Varying an antibody Fv against a RidA family protein

The surface this antibody Fv covers is formed mainly by two helices and their adjoining loops on the target, a RidA family protein from Kitasatospora. Alanines and larger nonpolar side chains lie there alongside several acidic residues and an arginine. All structures and effects described here come from computation, not from experiment.

Target sequence: MTDISRISPAELHSTAGYAHITVVEAGRTAQLAGQCPLDRDEALVGEGDLFAQIDQVVANSLVALAAAGVGPDRVVRSVIYVVSDRSEVLGAAWAHLQAGPLAPAFATASTLLGVAALGYRGQLVEIDLTAALP

Starting design: VH: QVQLQQWGAGLLKPSETLSLTCAVYGGSLSNSLWSWIRQPPGKGLEWIGEIDKDGRTNYNPSLKSRVTMSVDTSKNQFSLKVSSVTAADTAVYFCARAKQFQMAFDVWGKGTTVTVSS VL: QSVLTQPPSASGTPGQRVSISCSGSSSKFRRALVWWYQQLPGTAPKLLIFYNSKRPSGVPDRFSGSKSGTSASLAISGLRSEDEADYYCAAFDVNLIAHVFGTGTKVTVL

Predicted starting complex, target first:
């Protein structure tokens, strides 16, 4: 018996690794701010390089999850924002996330969006996570 | 269960236009990217381009000026044209499906040999 | 233009382990994902590895992929005569929205 259930009804389409539904028992949650590809000094890491920016956002997300006392397997909701109007670019971002250390965060209820711009100059990616605390 | 069947003219003269067609069976054109990939004799694979069901294309930059792809959704087919062919365009040409999120060519046609005479 | 370089050939005897490298000339290859394809003589290529190291259903576990920094590798353990084929790595250039294949490696079973 677990406090997190991931459900994908047969009536819904097959996914690219995420769950259609994540059910969490009542309890404490960590609401992470959208993680940006900045280092500790607010410098953009990987300007013009989507994958370098993803790697920095992943590293920052792991730091934030660890500070909340959990790993990526405790993520129950994720939203991925990519500056692009091309589904090919969104797909490459998803593949990169699925191959990396934050991958368990995307086995949960997830949303992938292309957007026109993000808040920091040169920013190409942002990831917004919610985790269930024990 | 998706299968690809391809055809087209196999012998061309220089300056002619290469034209190939690929039919999709056991699935639709939707939710995938459809590619042409070629292999010159004794050489490696070269990706030519891809097309989606709405006719949107991405081409190999080195071939872009000579390549046109099209889709016919009523026939569940997609096609390749390469203009102004030379002997360098002699190759086996494959059609293939690229899965969107795996970005992998998981279904391939059997290939069509195209020879451009000197 | 991204170029993915592989050794032109590799060989081994049955039961041995053979490794094939794949390297890119661009610094962007360090973070790129790699796919591997097997092409048996006279046939179309077949997907062998995706996302650097994952195997599709039906691919034996004696095929394994890895990537470290600027180099990716395909390993064939327990080499068999039916593994004699050409092997291609591939990557996706997100800026050009283009697939790139490696130069190919012919594996010979001695």
């Amino acid at each position: 018996m677990t406090d997190i259930s991931r459900i994908s009804p047969a009536e819904l389409h097959s996914t690219a690794g995420y769950a259609h539904i994540t059910v969490v028992e009542a309890g404490r949650t960590a609401q992470l701010a959208g993680q940006c590809p900045l280092d500790r000094d607010e410098a953009l890491v990987g300007e013009g390089d989507l994958f370098a920016q993803i790697d920095q956002v992943v590293a920052n997300s792991l730091v934030a999850l660890a500070a909340a006392g959990v790993g990526p397997d405790r993520v129950v909701r994720s939203v991925i924002y990519v500056v692009s109007d091309r589904s090919e670019v969104l797909g490459a971002a998803w593949a990169h996330l699925q191959a990396g250390p934050l991958a368990p965060a995307f086995a949960t209820a997830s949303t992938l969006l292309g957007v026109a711009a993000l808040g920091y100059r040169g920013q190409l990616v942002e990831i917004d996570l919610t985790a269930a605390l024990p | 269960q998706v299968q690809l069947q391809q055809w087209g003219a196999g012998l061309l003269k220089p300056s002619e236009t290469l034209s190939l067609t690929c039919a999709v069976y056991g699935g639709s054109l939707s939710n995938s990217l459809w590619s042409w990939i070629r292999q010159p004799p004794g050489k490696g694979l070269e990706w030519i381009g891809e097309i989606d069901k709405d006719g949107r294309t991405n081409y190999n930059p080195s071939l872009k000026s000579r390549v046109t792809m099209s889709v016919d959704t009523s026939k569940n087919q997609f096609s390749l044209k390469v203009s102004s062919v030379t002997a360098a365009d002699t190759a086996v040409y494959f059609c293939a499906r690229a899965k969107q999120f795996q970005m992998a060519f998981d279904v391939w046609g059997k290939g069509t040999t195209v020879t451009v005479s000197s | 233009q991204s170029v993915l370089t592989q050794p032109p050939s590799a060989s081994g005897t049955p039961g041995q382990r053979v490794s094939i490298s794949c390297s890119g000339s661009s610094s962007k290859f360090r973070r790129a994902l790699v796919w591997w394809y097997q092409q048996l003589p006279g046939t179309a290529p077949k997907l062998l590895i995706f996302y650097n190291s994952k195997r599709p259903s039906g691919v034996p576990d004696r095929f394994s992929g890895s990537k470290s920094g600027t180099s990716a590798s395909l390993a064939i353990s327990g080499l068999r005569s039916e593994d004699e084929a050409d092997y291609y790595c591939a990557a996706f250039d997100v800026n050009l929205i283009a697939h790139v294949f490696g130069t190919g490696t012919k594996v010979t079973v001695l």

Numbering is sequential along each chain rather than by an antibody scheme. Binder residues are marked heavy or light, and all others belong to the target. Each trial is compared with the working design, the best variant so far.

In the event of light L33I/V94P, the first trial, predicted affinity increases. In CDR-L1, isoleucine keeps leucine's contacts with target H96 and A99, while light W35 takes over at A95. In CDR-L3, proline stays against target F51 but leaves V89. Light F92 gains E88, while heavy F101 loses W94 and heavy M103 loses A92. Proline may stiffen its loop, but neither mutation can be credited alone. Both enter the working design.

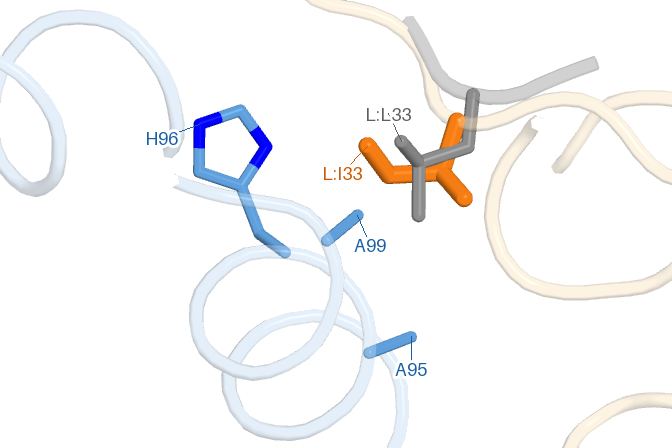
Light L33I beside target A95, H96 and A99, with the old side chain gray, the new one orange and target residues blue. Throughout, dashed lines are the polar contacts of just the one model drawn; the text goes by what most predictions agree on, which may be fewer bonds.

The short version for light R31H/P94V: likely no change in predicted binding. Histidine in CDR-L1 retains arginine's packing against target F51 and A52 and its backbone hydrogen bond with H96, while the salt bridge to D55 becomes a hydrogen bond. Valine trades F51 for L50 and V89, one nonpolar surface for another. The working design stands.

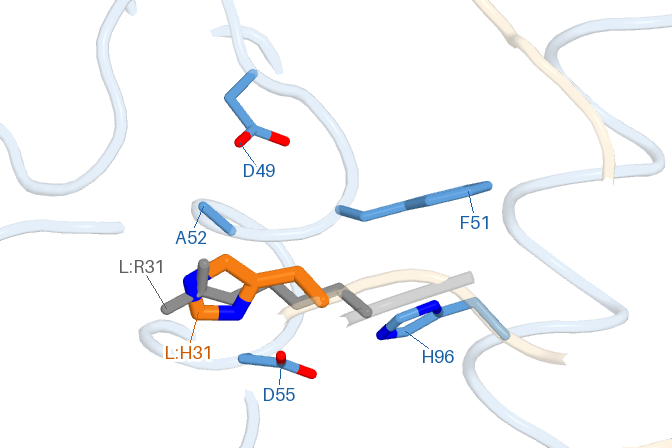
Light R31H with target F51, A52, D55 and H96.

If the binder takes heavy E50I and light N95Y, it is predicted to bind less strongly. Isoleucine removes a CDR-H2 negative charge near target E88 but hardly reaches that residue. In CDR-L3, where asparagine only grazes G48, tyrosine lies against D49 and hydrogen bonds to it and to the L50 backbone. These contacts look helpful and do not explain the decline. Both mutations are dropped.

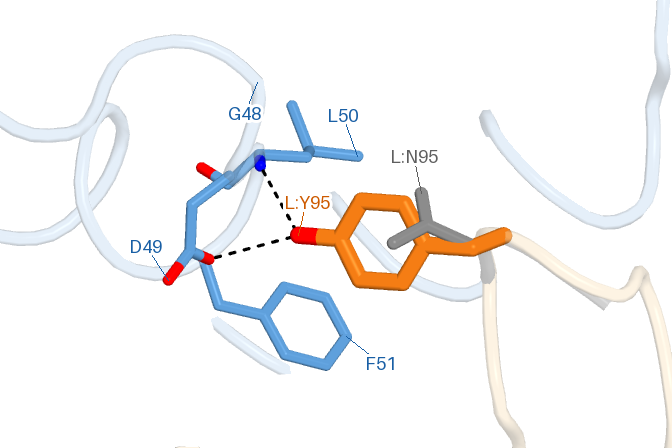
Light N95Y with target G48, D49, L50 and F51.

With light R31Y/F92Y, affinity is expected to stay put. Light Y31 still rests on target F51 and A52 but lacks arginine's bonds to D55 and H96. Light Y92, in CDR-L3, keeps A92 and loses E88. New contacts elsewhere, including a hydrogen bond from heavy Q100 to the target S87 backbone, may compensate. Neither mutation is kept.

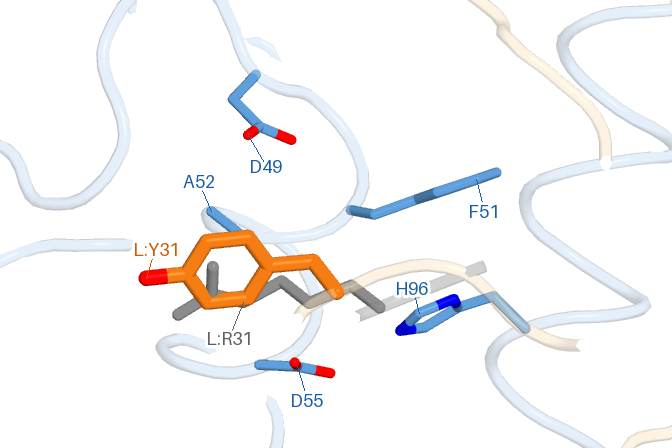
Light R31Y with target F51, A52, D55 and H96.

The short version for heavy M103Y with light I97M: much worse predicted binding. Beforehand, the CDR-H3 methionine lies against target E88 and G91, and the CDR-L3 isoleucine against R86, E88 and V89. The variant cannot be placed reliably on the target, so its contacts are unknown. A rigid ring may not fit where flexible methionine meets the helix, though either mutation could be responsible. Both are discarded.

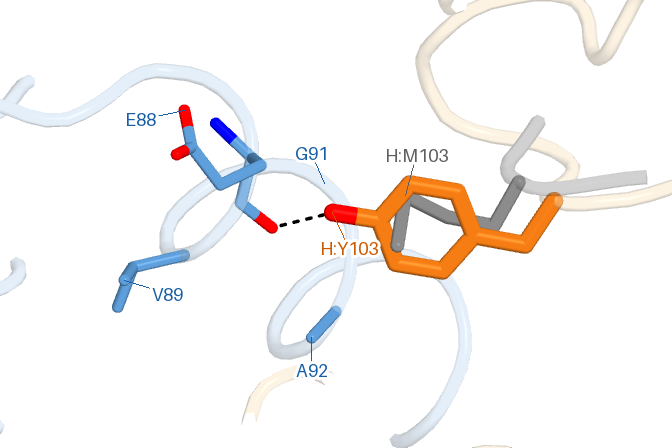
Heavy M103Y with target E88, V89, G91 and A92.

If the binder carries light P94V/I97L, it is predicted to bind about as strongly. Valine keeps target F51 and adds V89, whereas leucine only brushes the R86, E88 and V89 patch that isoleucine covers. Packing gained at one CDR-L3 position may offset packing lost at the other. The working design is unchanged.

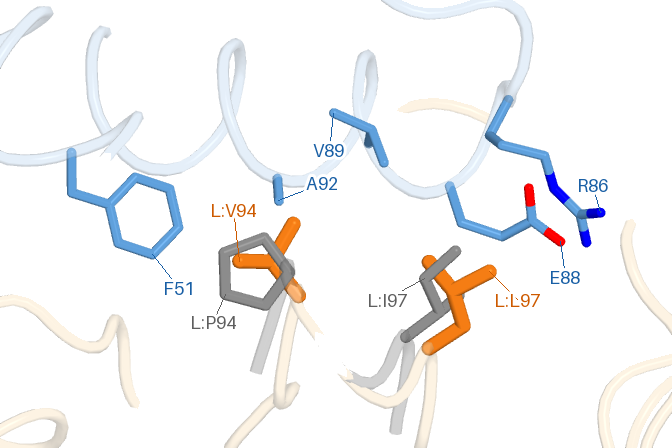
Light P94V/I97L with target F51, R86, E88 and V89.

In the event of heavy R56D/F101N, predicted affinity decreases. Arginine in CDR-H2 leans on target R86 despite their like charges, and the shorter aspartate finds no lasting partner. In CDR-H3, phenylalanine covers G91 and L112, while asparagine meets only A16. Losing a broad nonpolar ring over glycine's exposed backbone is a plausible cost, though this trial does not isolate it. Neither mutation is kept.

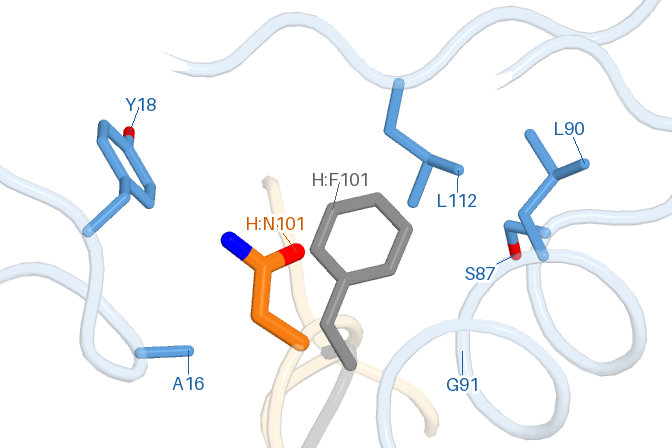
Heavy F101N with target A16, G91 and L112.

The short version for heavy L33F with light R31H: better predicted binding. In CDR-H1, leucine touches target E88, and the larger phenylalanine spans S87 as well. Histidine again replaces the D55 salt bridge with a hydrogen bond and preserves arginine's other contacts. Heavy Q100 gains a hydrogen bond to the S87 backbone, and heavy F101 and M103 regain W94 and A92, although light W35 leaves A95. The earlier neutral trial with histidine hints that phenylalanine matters, but that variant also carries light P94V. Both mutations join the working design.

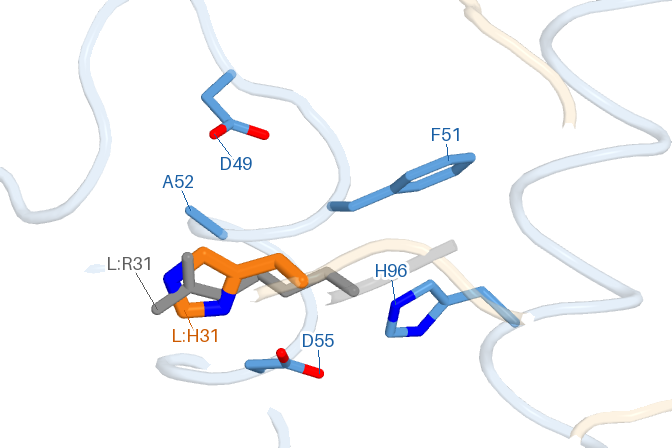
Light R31H among target D49, F51, A52, D55 and H96.

If the binder is given heavy E50Y/R56E, it is expected to bind about as strongly. Tyrosine packs against target E88 without glutamate's repulsion. The new glutamate at heavy 56 ends the like-charge pairing with R86 but holds no stable contact, and heavy N58 loses its hydrogen bond to R86. Charge relief and lost contacts may cancel. The working design stands.

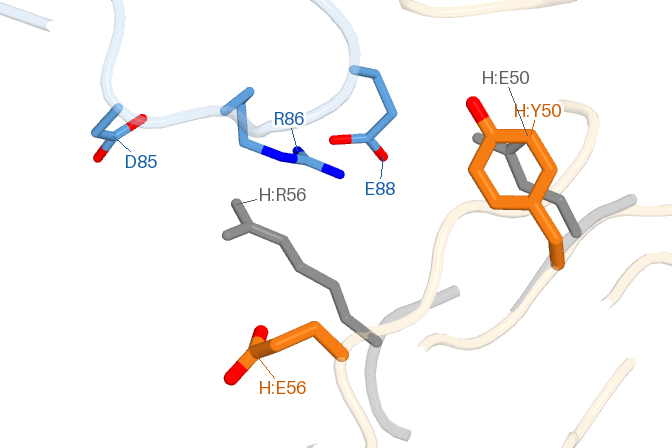
Heavy E50Y/R56E with target D85, R86 and E88.

With light K28H/H31Y, affinity is predicted to fall. In CDR-L1, lysine rests against the acidic target D49, which histidine scarcely reaches. Tyrosine keeps F51 and A52 but gives up the bonds to D55 and H96, and heavy Q100 loses its bond to S87. The earlier, neutral tyrosine variant gains that same bond, which might account for the difference, as might the partner mutation. Both are set aside.

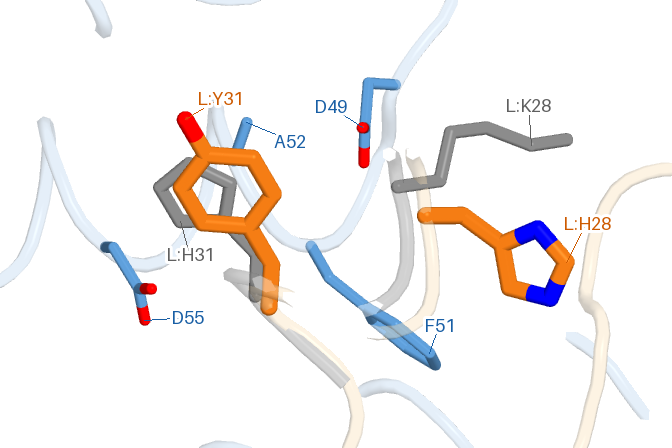
Light K28H/H31Y with target D49, F51, A52 and D55.

The short version for heavy N58S with light Y51A: binding is predicted to improve. Serine in CDR-H2 gives up asparagine's hydrogen bonds to target R86 and E88. Alanine in CDR-L2 touches only A99, where tyrosine also covers A95 and Q98. Meanwhile heavy T57 gains a backbone hydrogen bond with R86, and heavy E50 and M103 settle against E88. Smaller side chains may let their neighbours sit more closely. Both mutations are carried forward.

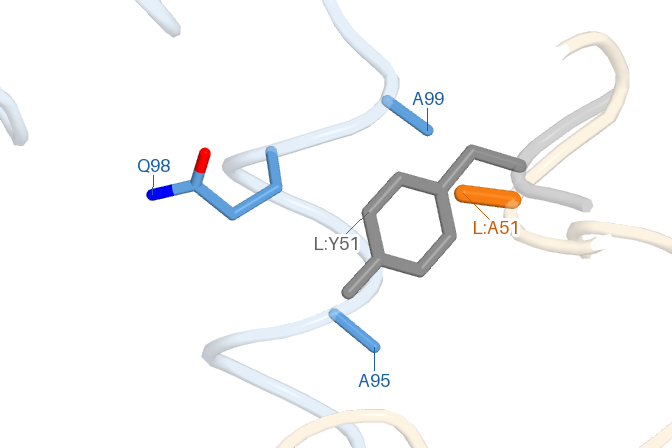
Light Y51A with target A95, Q98 and A99.

If the binder takes heavy Q100N and light P94V, it is expected to bind less strongly. Glutamine in CDR-H3 lies against target S87 and hydrogen bonds to its backbone, while asparagine, one carbon shorter, makes no persistent contact. Valine meets L50 and F51 as proline does. Since light P94V also appears in neutral trials, lost reach is the likelier cause. Neither mutation is kept.

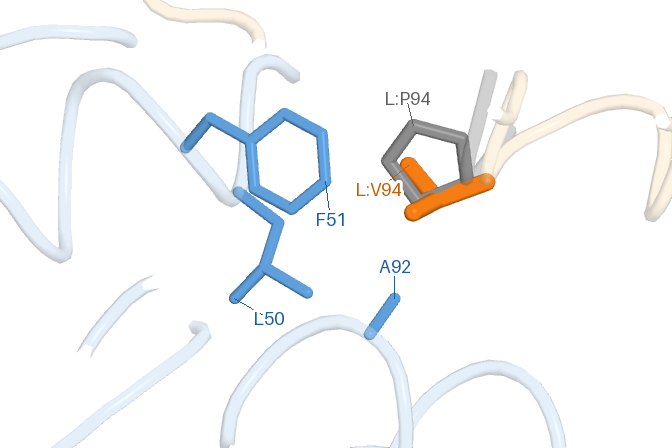
Light P94V with target L50, F51 and A92.

In the event of heavy R56E with light I33L, predicted affinity holds about level. In the current working design, arginine touches target R86, forms a salt bridge with D85 and bonds to the D85 backbone. Glutamate forms a salt bridge with R86 instead, perhaps an even trade. Leucine covers A95, H96 and A99 as isoleucine does, though light A51 loses A99. The working design stays.

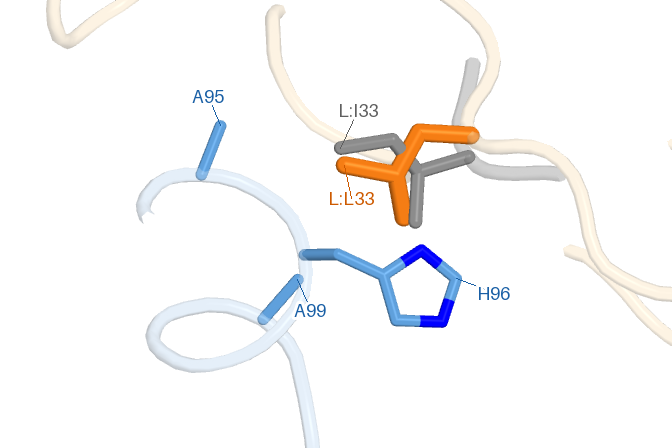
Light I33L with target A95, H96 and A99.

The short version for light A51L/P94Y: weaker predicted binding. Leucine meets target A95 in place of alanine's A99, and light I33 loses A95. Tyrosine keeps L50 and F51, adds D49 and hydrogen bonds to the backbone from G48 to L50, while light N95 loses its bond to G48. Both larger side chains may be displacing their neighbours. Neither is adopted.

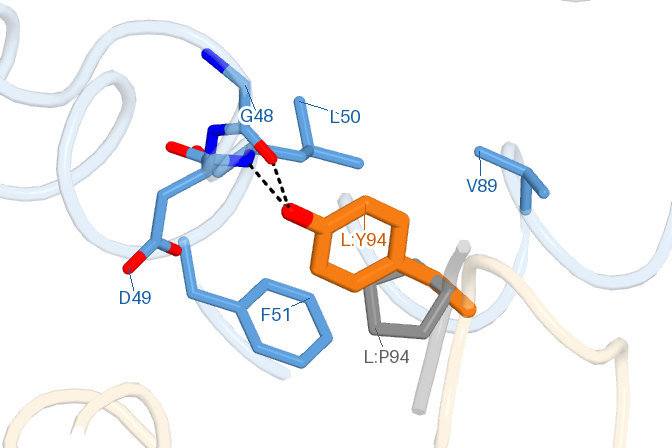
Light P94Y with target G48, D49, L50 and F51.

The best design overall carries heavy L33F/N58S and light R31H/L33I/Y51A/V94P. Its interface is modelled with confidence, and it is predicted to bind far better than the start.

Final design: VH: QVQLQQWGAGLLKPSETLSLTCAVYGGSLSNSFWSWIRQPPGKGLEWIGEIDKDGRTSYNPSLKSRVTMSVDTSKNQFSLKVSSVTAADTAVYFCARAKQFQMAFDVWGKGTTVTVSS VL: QSVLTQPPSASGTPGQRVSISCSGSSSKFRHAIVWWYQQLPGTAPKLLIFANSKRPSGVPDRFSGSKSGTSASLAISGLRSEDEADYYCAAFDPNLIAHVFGTGTKVTVL

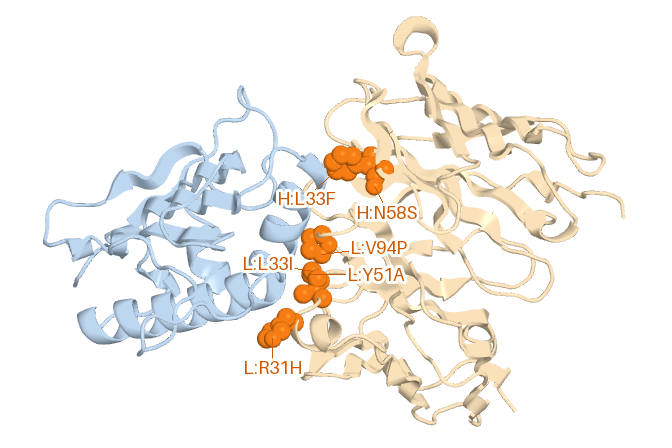
The final complex, with the target pale blue, the binder pale orange and side chains that differ from the start as orange spheres.

Against this target, the predictions favor nonpolar cover along the helix from S87 to A99: aromatic rings at heavy 33, heavy 101 and light 92, methionine at heavy 103, and branched aliphatic side chains at light 33 and light 97. At target F51 and its neighbours, they favor a compact residue such as proline at light 94, and a side chain at light 31 that both packs and bonds to D55. Heavy 100 appears to need glutamine's reach to the S87 backbone, while heavy 56 accepts a long side chain of either charge beside D85 and R86. Small residues at heavy 58 and light 51 are favored as a pair.

The predictions argue against shortening heavy 100 or 101 and against added bulk at heavy 103 or light 51, 94 and 95, although each of these changes is seen only alongside another mutation. Extra hydrogen bonds or relief of a like-charge pairing do not by themselves ensure better predicted binding.